The starting design is a nanobody (VHH) of 114 residues that sits against a largely helical surface of a transposase from Thermoproteaceae, using its three CDR loops and part of its framework. All structures and outcomes described here are model-based predictions, and none has been checked by experiment.

Target sequence: MESVRSVRRAVAVEVESPPPELSAVEEAYRRIVEEAAVYVAERGRLEREKREELYRRFRELYPLPAQLVQQAMNQGVEVGKSFLEARRDGRVHKPRPEVRRVSIRFAKDS

Starting design: DVQLQESGGGLVQAGGSLRLSCAASGSTFRFPPMGWWRQAPGKEREFVARIYGGRDTKLADSVKGRFTISIDSAENTLALQMNRLKPEDTAVYYCFAMNRDDYWGQGTQVTVSS

Predicted structure:
């Protein structure tokens, strides 16, 4: 009896609840990466004028410094382009990319 | 998908108050950033307030101290409490959410008479 309710619960492949302050930064970064990736996956690319518009919006919406917003957008464009390539090659059947984990990138990282 | 529907706009005298509401469906308010933008006739749409993660708020300088943004998770609504309204606050107010896409409501008119 009880197992039916447990089995019907959707299996959220969630990594975990975000940790305190650092998780808030990482989650905001992840969201920008995903949002930019979805845009690229649906439109094919991120044009300069649209990029500027999205940048301003992300700066308004998310509590992140400019450098992190820019890096998250760059990473999202890369993810979106990789998704389109994978979908074109038949390696992915999802309609949109999903970004569950990210590593925050800085220009000096190698 | 997220569906947004604003309510609570209207005509009010300067110095008065209004409370705007935005009903959201298809997502929780605690995850996507949400907020309010406004557009006066002949002007570009401008930022008013946003809330991120259900708690982190930001308001435009022109409305700080007068407006408050909040989320009611039980009713799944975003609210904008607008006090000490000025004729300059006259605009169409739009609810906005970003959850992989841009979602805008249809807008609600706020008119502040002197």
């Amino acid at each position: 009896m009880e197992s039916v309710r447990s089995v019907r619960r959707a299996v959220a492949v969630e990594v975990e609840s975000p940790p305190p302050e650092l998780s808030a930064v990482e989650e905001a970064y992840r969201r920008i990466v995903e949002e930019a990736a979805v845009y690229v996956a649906e439109r094919g690319r991120l044009e300069r004028e649209k990029r500027e518009e999205l940048y301003r919006r992300f700066r308004e919406l998310y509590p992140l410094p400019a450098q992190l917003v820019q890096q998250a957008m760059n990473q999202g464009v890369e993810v979106g382009k990789s998704f389109l390539e994978a979908r074109r090659d038949g390696r992915v059947h999802k309609p949109r990319p999903e970004v569950r984990r990210v590593s925050i990138r800085f220009a000096k990282d190698s | 998908d997220v569906q947004l529907q604003e309510s609570g706009g209207g005509l009010v005298q300067a110095g008065g108050s209004l409370r705007l509401s935005c009903a959201a469906s298809g997502s929780t308010f605690r995850f996507p950033p949400m907020g309010w933008w406004r557009q006066a006739p002949g002007k570009e749409r401008e930022f008013v307030a946003r809330i991120y993660g259900g708690r982190d708020t930001k308001l435009a300088d022109s409305v700080k101290g007068r407006f408050t943004i909040s989320i009611d998770s039980a009713e799944n609504t975003l609210a904008l409490q607008m006090n000490r309204l000025k004729p300059e606050d006259t605009a169409v107010y739009y609810c906005f959410a970003m959850n992989r896409d841009d979602y805008w409501g249809q807008g609600t008119q706020v008119t502040v008479s002197s």

Residues are numbered sequentially along each chain, not by an antibody scheme. The binder's Pro33, Trp37, Arg50, Phe96 and Met98 gather around target Leu61, and Arg50 also hydrogen bonds to the target backbone at Glu60 and Leu61. Nearby, binder Tyr52 lies against target Ala28, Tyr62 and Pro63. In CDR3, Arg100, Asp101 and Asp102 form salt bridges with target Glu34, Arg96 and Arg57, respectively.

## Trial 1: positions 56, 96, 100 and 102

Asparagine in place of each of the binder's Asp56, Phe96 and Asp102, with lysine in place of Arg100, is predicted to destabilize the complex greatly. The original residues meet target Pro63, Leu61, Arg57 and Glu34, respectively. Lost aromatic packing and charge pairing are plausible causes, but the variant has no reliable pose in which to check them.

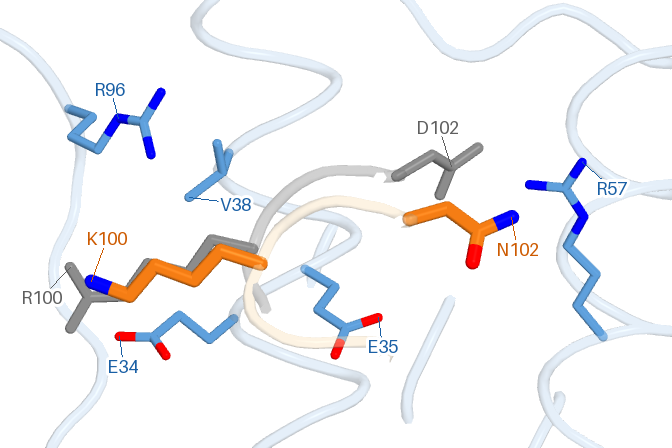
Lysine in place of Arg100 and asparagine in place of Asp102 near target Glu34 and Arg57, with old side chains gray, new ones orange and target residues blue. Dashes in these pictures mark polar contacts in a single prediction; a bond that most other predictions lack is treated as absent in the text.

## Trial 2: positions 31, 32, 33 and 100

With tryptophan in place of Phe31, alanine in place of Pro32, arginine in place of Pro33 and asparagine in place of Arg100, predicted affinity decreases sharply. The new contacts are uncertain. Arginine may fit poorly where the compact Pro33 meets target Leu61 and Tyr62, and asparagine cannot keep the salt bridge to target Glu34.

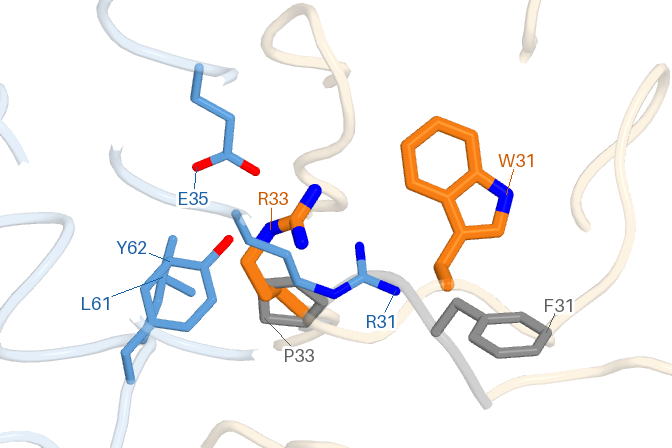
Arginine in place of Pro33 and tryptophan in place of Phe31, overlaid on the earlier pose near target Arg31, Leu61 and Tyr62.

## Trial 3: position 32

Serine in place of Pro32 is expected to hurt. The proline only grazes target Arg31, yet the variant cannot be placed with confidence. Direct contacts do not explain this, although proline's rigid ring may help shape CDR1.

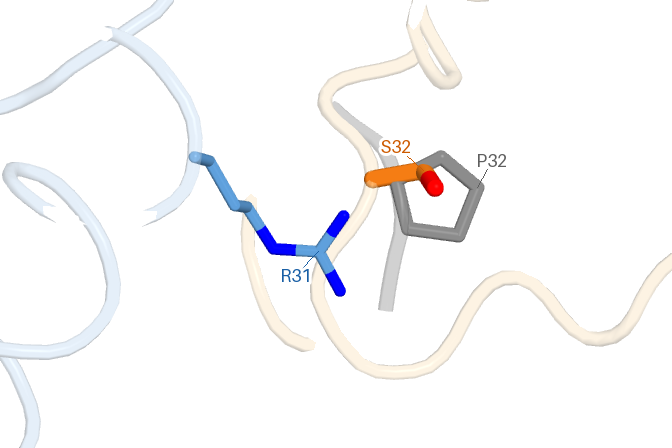
Serine in place of Pro32, overlaid on the earlier pose near target Arg31.

## Trial 4: position 31

Glutamine in place of Phe31 leaves predicted affinity about the same and is not kept. Phe31 hydrogen bonds to target Arg31 through its backbone, whereas glutamine makes only a glancing contact. Neither that bond nor the aromatic ring appears essential.

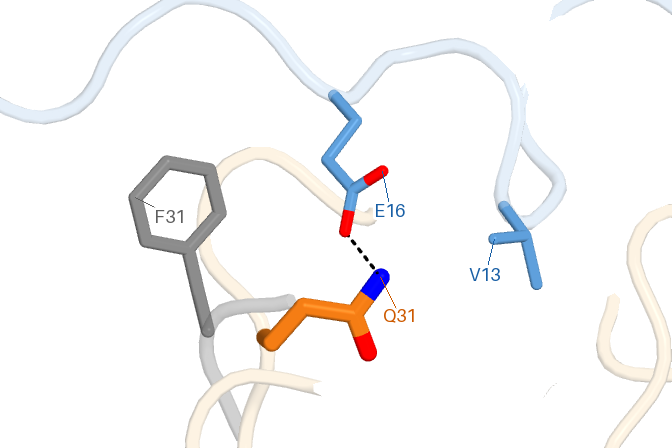
Glutamine in place of Phe31, with the old binder overlaid on the new pose and target Val13 and Glu16 drawn.

## Trial 5: positions 31, 33, 52 and 56

Leucine in place of Phe31, glutamate in place of Pro33, asparagine in place of Tyr52 and glycine in place of Asp56 are together expected to hurt badly. No dependable arrangement emerges. Pro33 and Tyr52 ordinarily cover the target's largely nonpolar Leu61, Tyr62 and Pro63, where a carboxylate or a small amide would probably be a poor substitute.

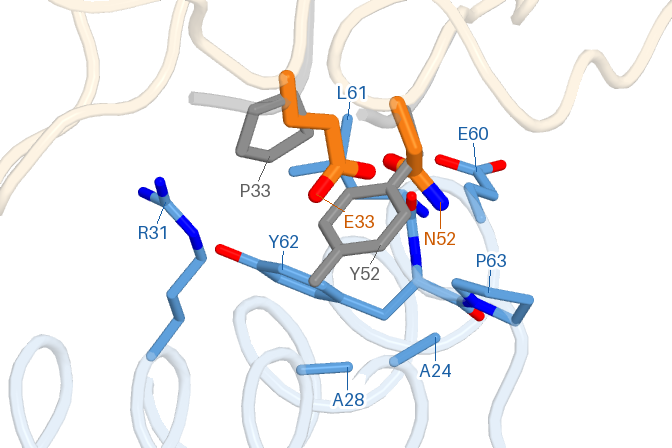
Asparagine in place of Tyr52 and glutamate in place of Pro33, overlaid on the earlier pose near target Leu61, Tyr62 and Pro63.

## Trial 6: positions 31, 52, 100 and 101

Tyrosine in place of both Phe31 and Arg100, glutamate in place of Tyr52 and asparagine in place of Asp101 are predicted to destabilize the complex severely. The set removes the ring beside target Tyr62 and the charges that pair with target Glu34 and Arg96. The resulting pose is uncertain, and no single replacement can be blamed.

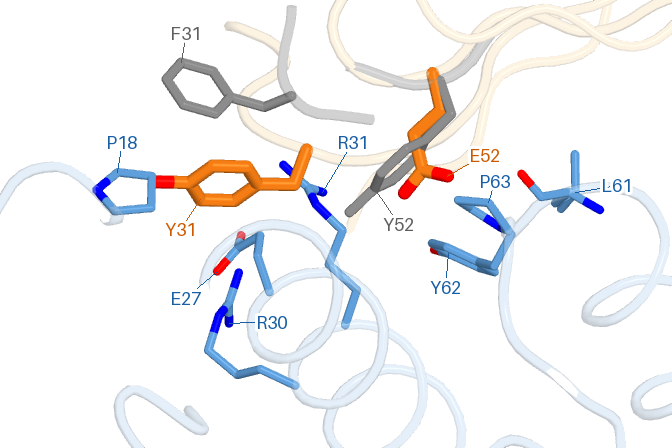
Glutamate in place of Tyr52 and tyrosine in place of Phe31, overlaid on the earlier pose near target Glu27, Arg31 and Tyr62.

## Trial 7: positions 50, 52, 98 and 99

With threonine in place of Arg50, histidine in place of Tyr52, alanine in place of Met98 and histidine in place of Asn99, predicted affinity decreases steeply. The variant finds no convincing position. Threonine is probably too short to reach the target backbone as Arg50 does, and alanine offers little of methionine's surface to target Glu35, Arg57 and Leu61.

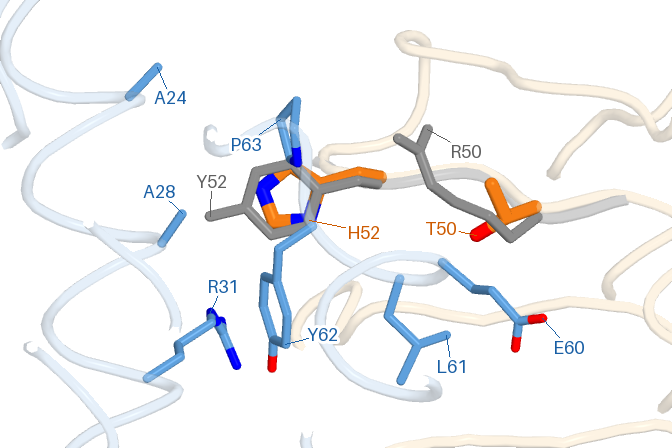
Histidine in place of Tyr52 and threonine in place of Arg50, overlaid on the earlier pose near target Ala28, Glu60 and Leu61.

## Trial 8: positions 31, 50, 56 and 102

Methionine in place of Phe31, glutamine in place of Arg50, serine in place of Asp56 and threonine in place of Asp102 are expected to hurt greatly. The binder gives up the guanidinium group that bonds to the backbone of target Glu60 and Leu61, and the carboxylate paired with target Arg57. Either loss could matter, but the new interface is unresolved.

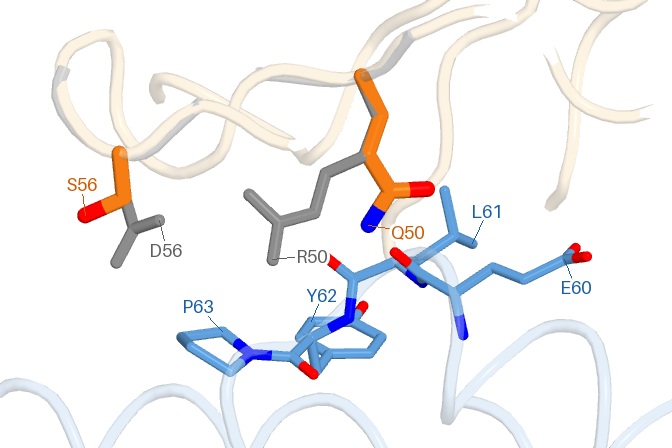
Glutamine in place of Arg50 and serine in place of Asp56, overlaid on the earlier pose near target Glu60, Leu61 and Pro63.

## Trial 9: position 52

Serine in place of Tyr52 is predicted to destabilize the complex strongly. Tyrosine rests on target Ala28, Tyr62 and Pro63 and hydrogen bonds to the Ala28 backbone, while the serine variant has no well-defined pose. A hydroxyl on a short side chain apparently cannot stand in for the ring.

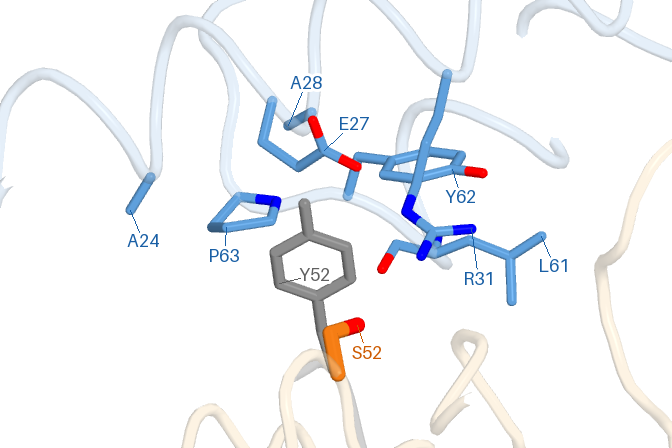
Serine in place of Tyr52, overlaid on the earlier pose near target Ala28, Tyr62 and Pro63.

## Trial 10: positions 31, 52, 96 and 100

With glycine in place of Phe31, arginine in place of Tyr52, serine in place of Phe96 and lysine in place of Arg100, predicted affinity decreases greatly. The new contacts cannot be trusted, but removing the rings that meet target Leu61, Tyr62 and Pro63 is a likely contributor. The starting sequence remains the working design.

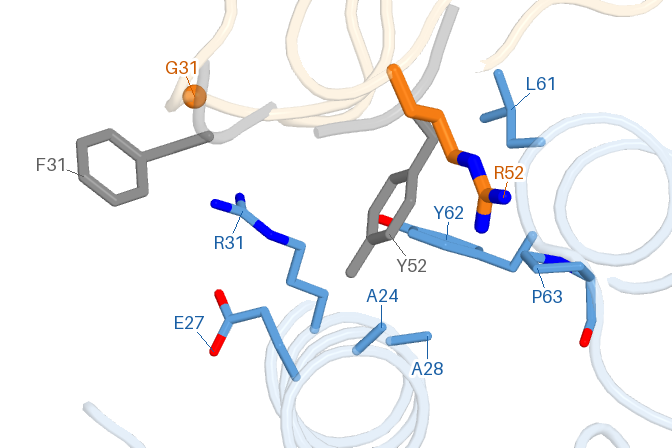
Arginine in place of Tyr52 and glycine in place of Phe31, with target Ala28, Arg31 and Tyr62.

## Trial 11: position 101

Glycine in place of Asp101 is expected to help greatly and enters the working design. The aspartate pairs with target Arg96 but also lies close to the like charge of target Glu42. Glycine gives up the salt bridge, escapes the repulsion and hydrogen bonds through its backbone to target Glu35. The backbone of binder Arg100 gains bonds to target Glu35 and Arg96, and binder Tyr52 now touches target Arg31. Less negative charge and a freer backbone may both let CDR3 settle against this acidic helix.

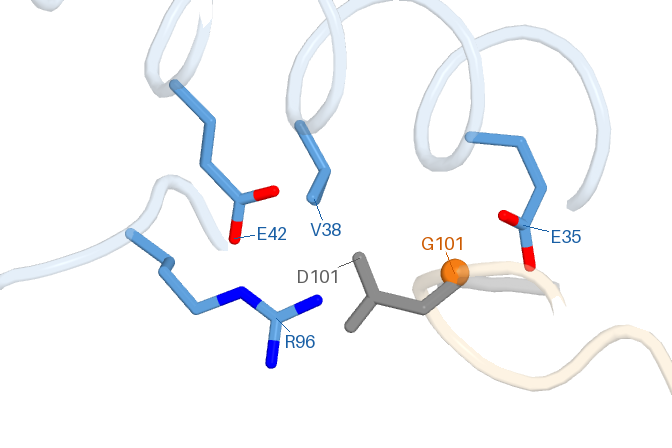
Glycine in place of Asp101, with target Glu35, Val38, Glu42 and Arg96.

## Trial 12: position 52

Phenylalanine in place of Tyr52 is expected to make little difference and is not adopted. The ring stays on target Ala28, Tyr62 and Pro63 and trades target Arg31 for Glu27. Binder Pro33 picks up contact with Arg31, while binder Lys58 loses a hydrogen bond to the backbone of target Arg59. The tyrosine hydroxyl seems dispensable.

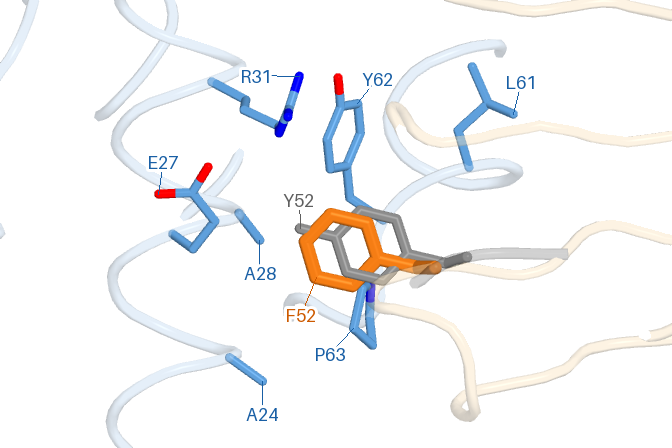
Phenylalanine in place of Tyr52, with target Glu27, Ala28, Tyr62 and Pro63.

## Trial 13: position 50

Phenylalanine in place of Arg50 is predicted to destabilize the complex severely. Arginine both lies against target Leu61 and donates hydrogen bonds to the backbone of Glu60 and Leu61. A phenyl ring cannot donate such bonds and is less pliable, which may explain why no clear binding mode remains.

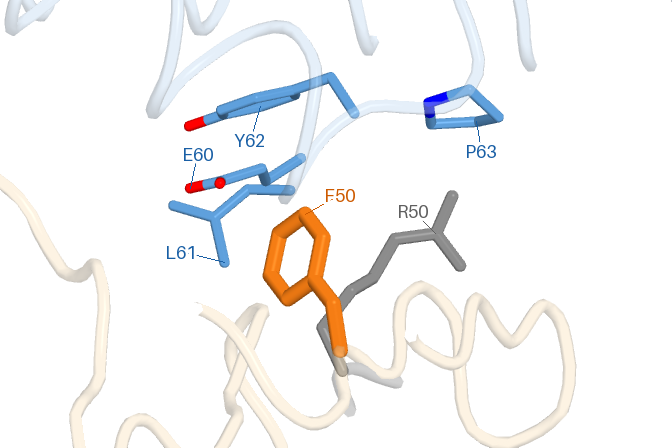
Phenylalanine in place of Arg50, overlaid on the earlier pose near target Glu60 and Leu61.

## Trial 14: position 100

With lysine in place of Arg100, predicted affinity is essentially unchanged, and the working design keeps arginine. Lysine retains the packing on target Glu34 and the backbone bond to Glu35, and adds contact with Val38. It loses the Glu34 salt bridge and the bonds to target Arg96 and Pro97, and binder Lys58 lets go of target Arg59. New packing and less repulsion from Arg96 may offset these losses.

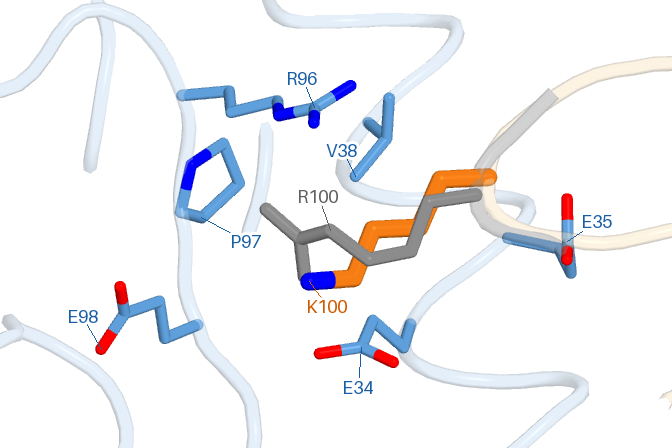
Lysine in place of Arg100, with target Glu34, Glu35, Val38 and Arg96.

## Trial 15: position 52

Alanine in place of Tyr52 is expected to hurt badly. A methyl group can hardly span target Ala28, Arg31, Tyr62 and Pro63 as tyrosine does, and the binder's placement becomes uncertain. Taken with serine and phenylalanine, this points to the bulk of the ring as the useful feature.

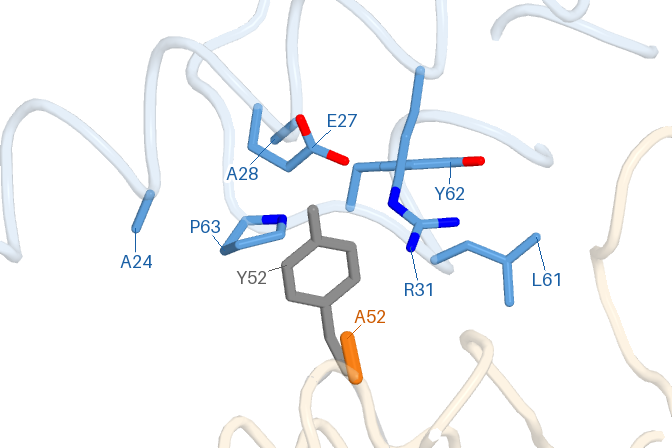
Alanine in place of Tyr52, overlaid on the earlier pose near target Ala28, Arg31, Tyr62 and Pro63.

## Trial 16: position 34

Isoleucine in place of Met34 is predicted to leave the complex about as stable as before and is not carried forward. Methionine only brushes target Leu61 and isoleucine makes no lasting contact, so this exchange of nonpolar side chains probably has little at stake.

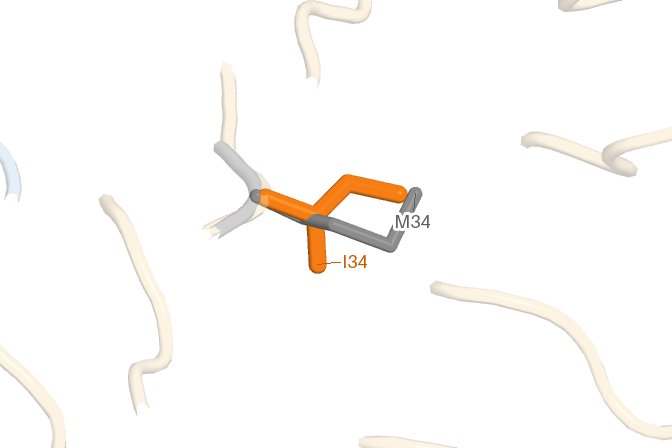
Isoleucine in place of Met34, with no target residue near enough to be drawn.

## Trial 17: positions 52, 55, 56 and 98

With phenylalanine in place of Tyr52, threonine in place of Arg55, asparagine in place of Asp56 and glutamine in place of Met98, predicted affinity increases, and all four join the working design. Gln98 loses methionine's contact with target Arg57 but stays against Glu35, Phe58, Leu61 and Tyr62, adding a hydrogen bond to Tyr62. Asn56 sits more closely on target Pro63, and Phe52 reaches target Ala24 and Glu27 while leaving Arg31 to binder Pro33. Position 55 makes no persistent contact either way, and binder Asp102 now lies near the like charge of target Glu35.

Phenylalanine alone is neutral in trial 12, so the gain presumably needs some of the other replacements. The new hydrogen bond and closer packing are candidates, but neither is isolated.

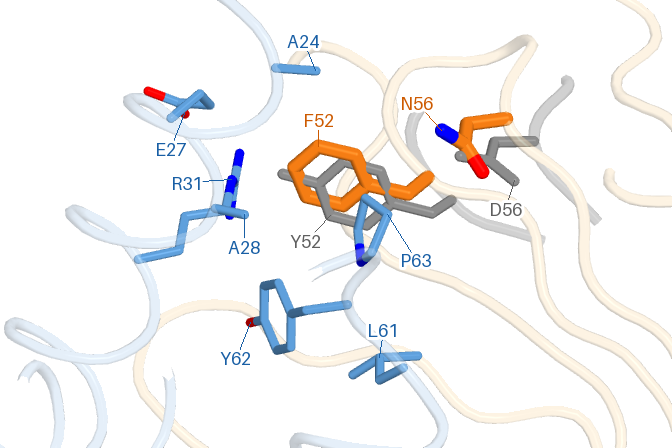
Phenylalanine in place of Tyr52 and asparagine in place of Asp56, with target Ala24, Glu27, Tyr62 and Pro63.

## Trial 18: position 100

Serine in place of Arg100 is predicted to destabilize the complex. Its backbone still bonds to target Glu35 and Arg96, but the packing on Glu34, the salt bridges to Glu34 and Glu98 and the bond to the Pro97 backbone disappear. Since lysine is tolerated in the previous working design, length, positive charge or both probably matter here.

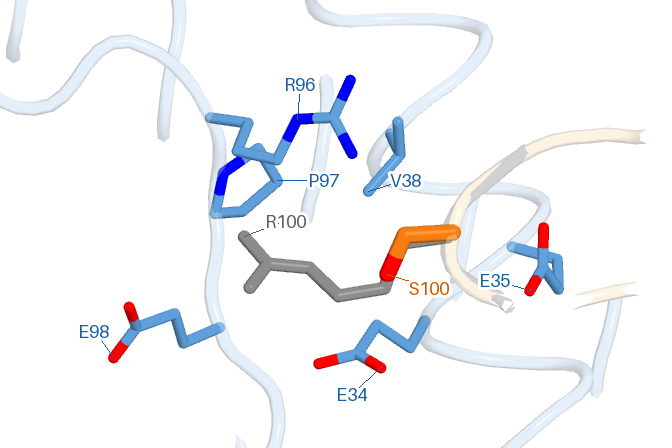
Serine in place of Arg100, with target Glu34, Arg96, Pro97 and Glu98.

## Trial 19: positions 29, 100, 102 and 103

Tyrosine in place of both Phe29 and Arg100, asparagine in place of Asp102 and lysine in place of Tyr103 are expected to hurt greatly. Tyr100 leans on target Val38 and Arg96 without arginine's salt bridges, and Asn102 holds target Arg57 by a hydrogen bond instead of a charge pair. Tyr29 and Lys103 make no sustained contact.

Elsewhere, binder Gly101 loses its bond to target Glu35, binder Phe47 leaves target Glu60, and binder Gln98 bonds to target Arg31 and Glu35 instead of Tyr62. The lost charge pairs may unsettle CDR3 as a whole, though the replacements cannot be judged separately.

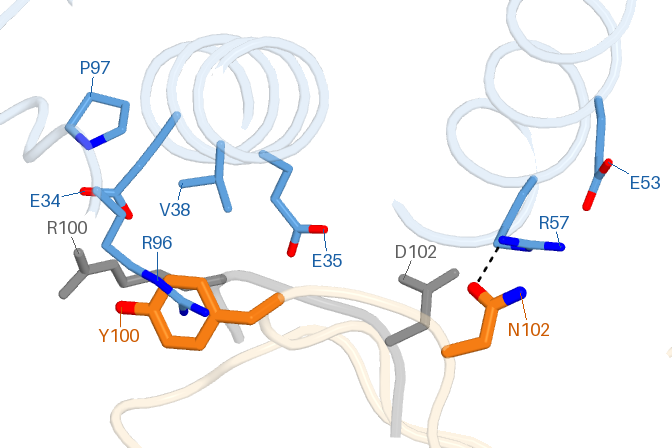
Tyrosine in place of Arg100 and asparagine in place of Asp102, with target Glu34, Val38, Arg57 and Arg96.

## The final design and what the target favors

The best design overall is the working design from trial 17, which carries Phe52, Thr55, Asn56, Gln98 and Gly101. Its predicted affinity is far higher than that of the starting design, and its interface is modelled with confidence.

Final design: DVQLQESGGGLVQAGGSLRLSCAASGSTFRFPPMGWWRQAPGKEREFVARIFGGTNTKLADSVKGRFTISIDSAENTLALQMNRLKPEDTAVYYCFAQNRGDYWGQGTQVTVSS

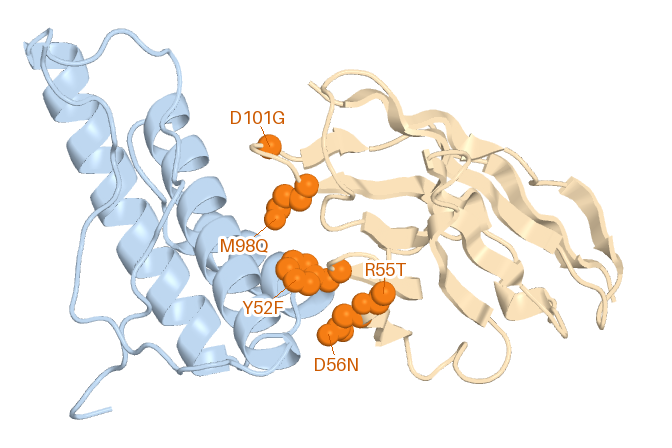
The whole final complex, with the target pale blue, the binder pale orange and side chains that differ from the start as orange spheres.

The predictions favor a binder that encloses target Leu61, here with Pro33, Trp37, Arg50, Phe96 and Gln98, while Trp37 and Phe47 meet target Glu60. Single replacements support an aromatic ring at binder position 52, either tyrosine or phenylalanine, over target Ala28, Tyr62 and Pro63. They also support arginine at position 50, probably as a long hydrogen bond donor to the target backbone, and proline at position 32. Thr55, Asn56 and Gln98 are favored only as part of a group.

In CDR3, the predictions favor a long, positive side chain at position 100 beside target Glu34, and glycine rather than aspartate at position 101, where the acid lies near target Glu42. Binder Asp102 pairs with target Arg57, although its contribution is never tested alone. Binder positions 31 and 34 tolerate the single replacements tried. The changes to avoid are a small side chain at 52, a phenyl ring at 50, a short neutral residue at 100, and combinations that strip several packing or charge interactions at once.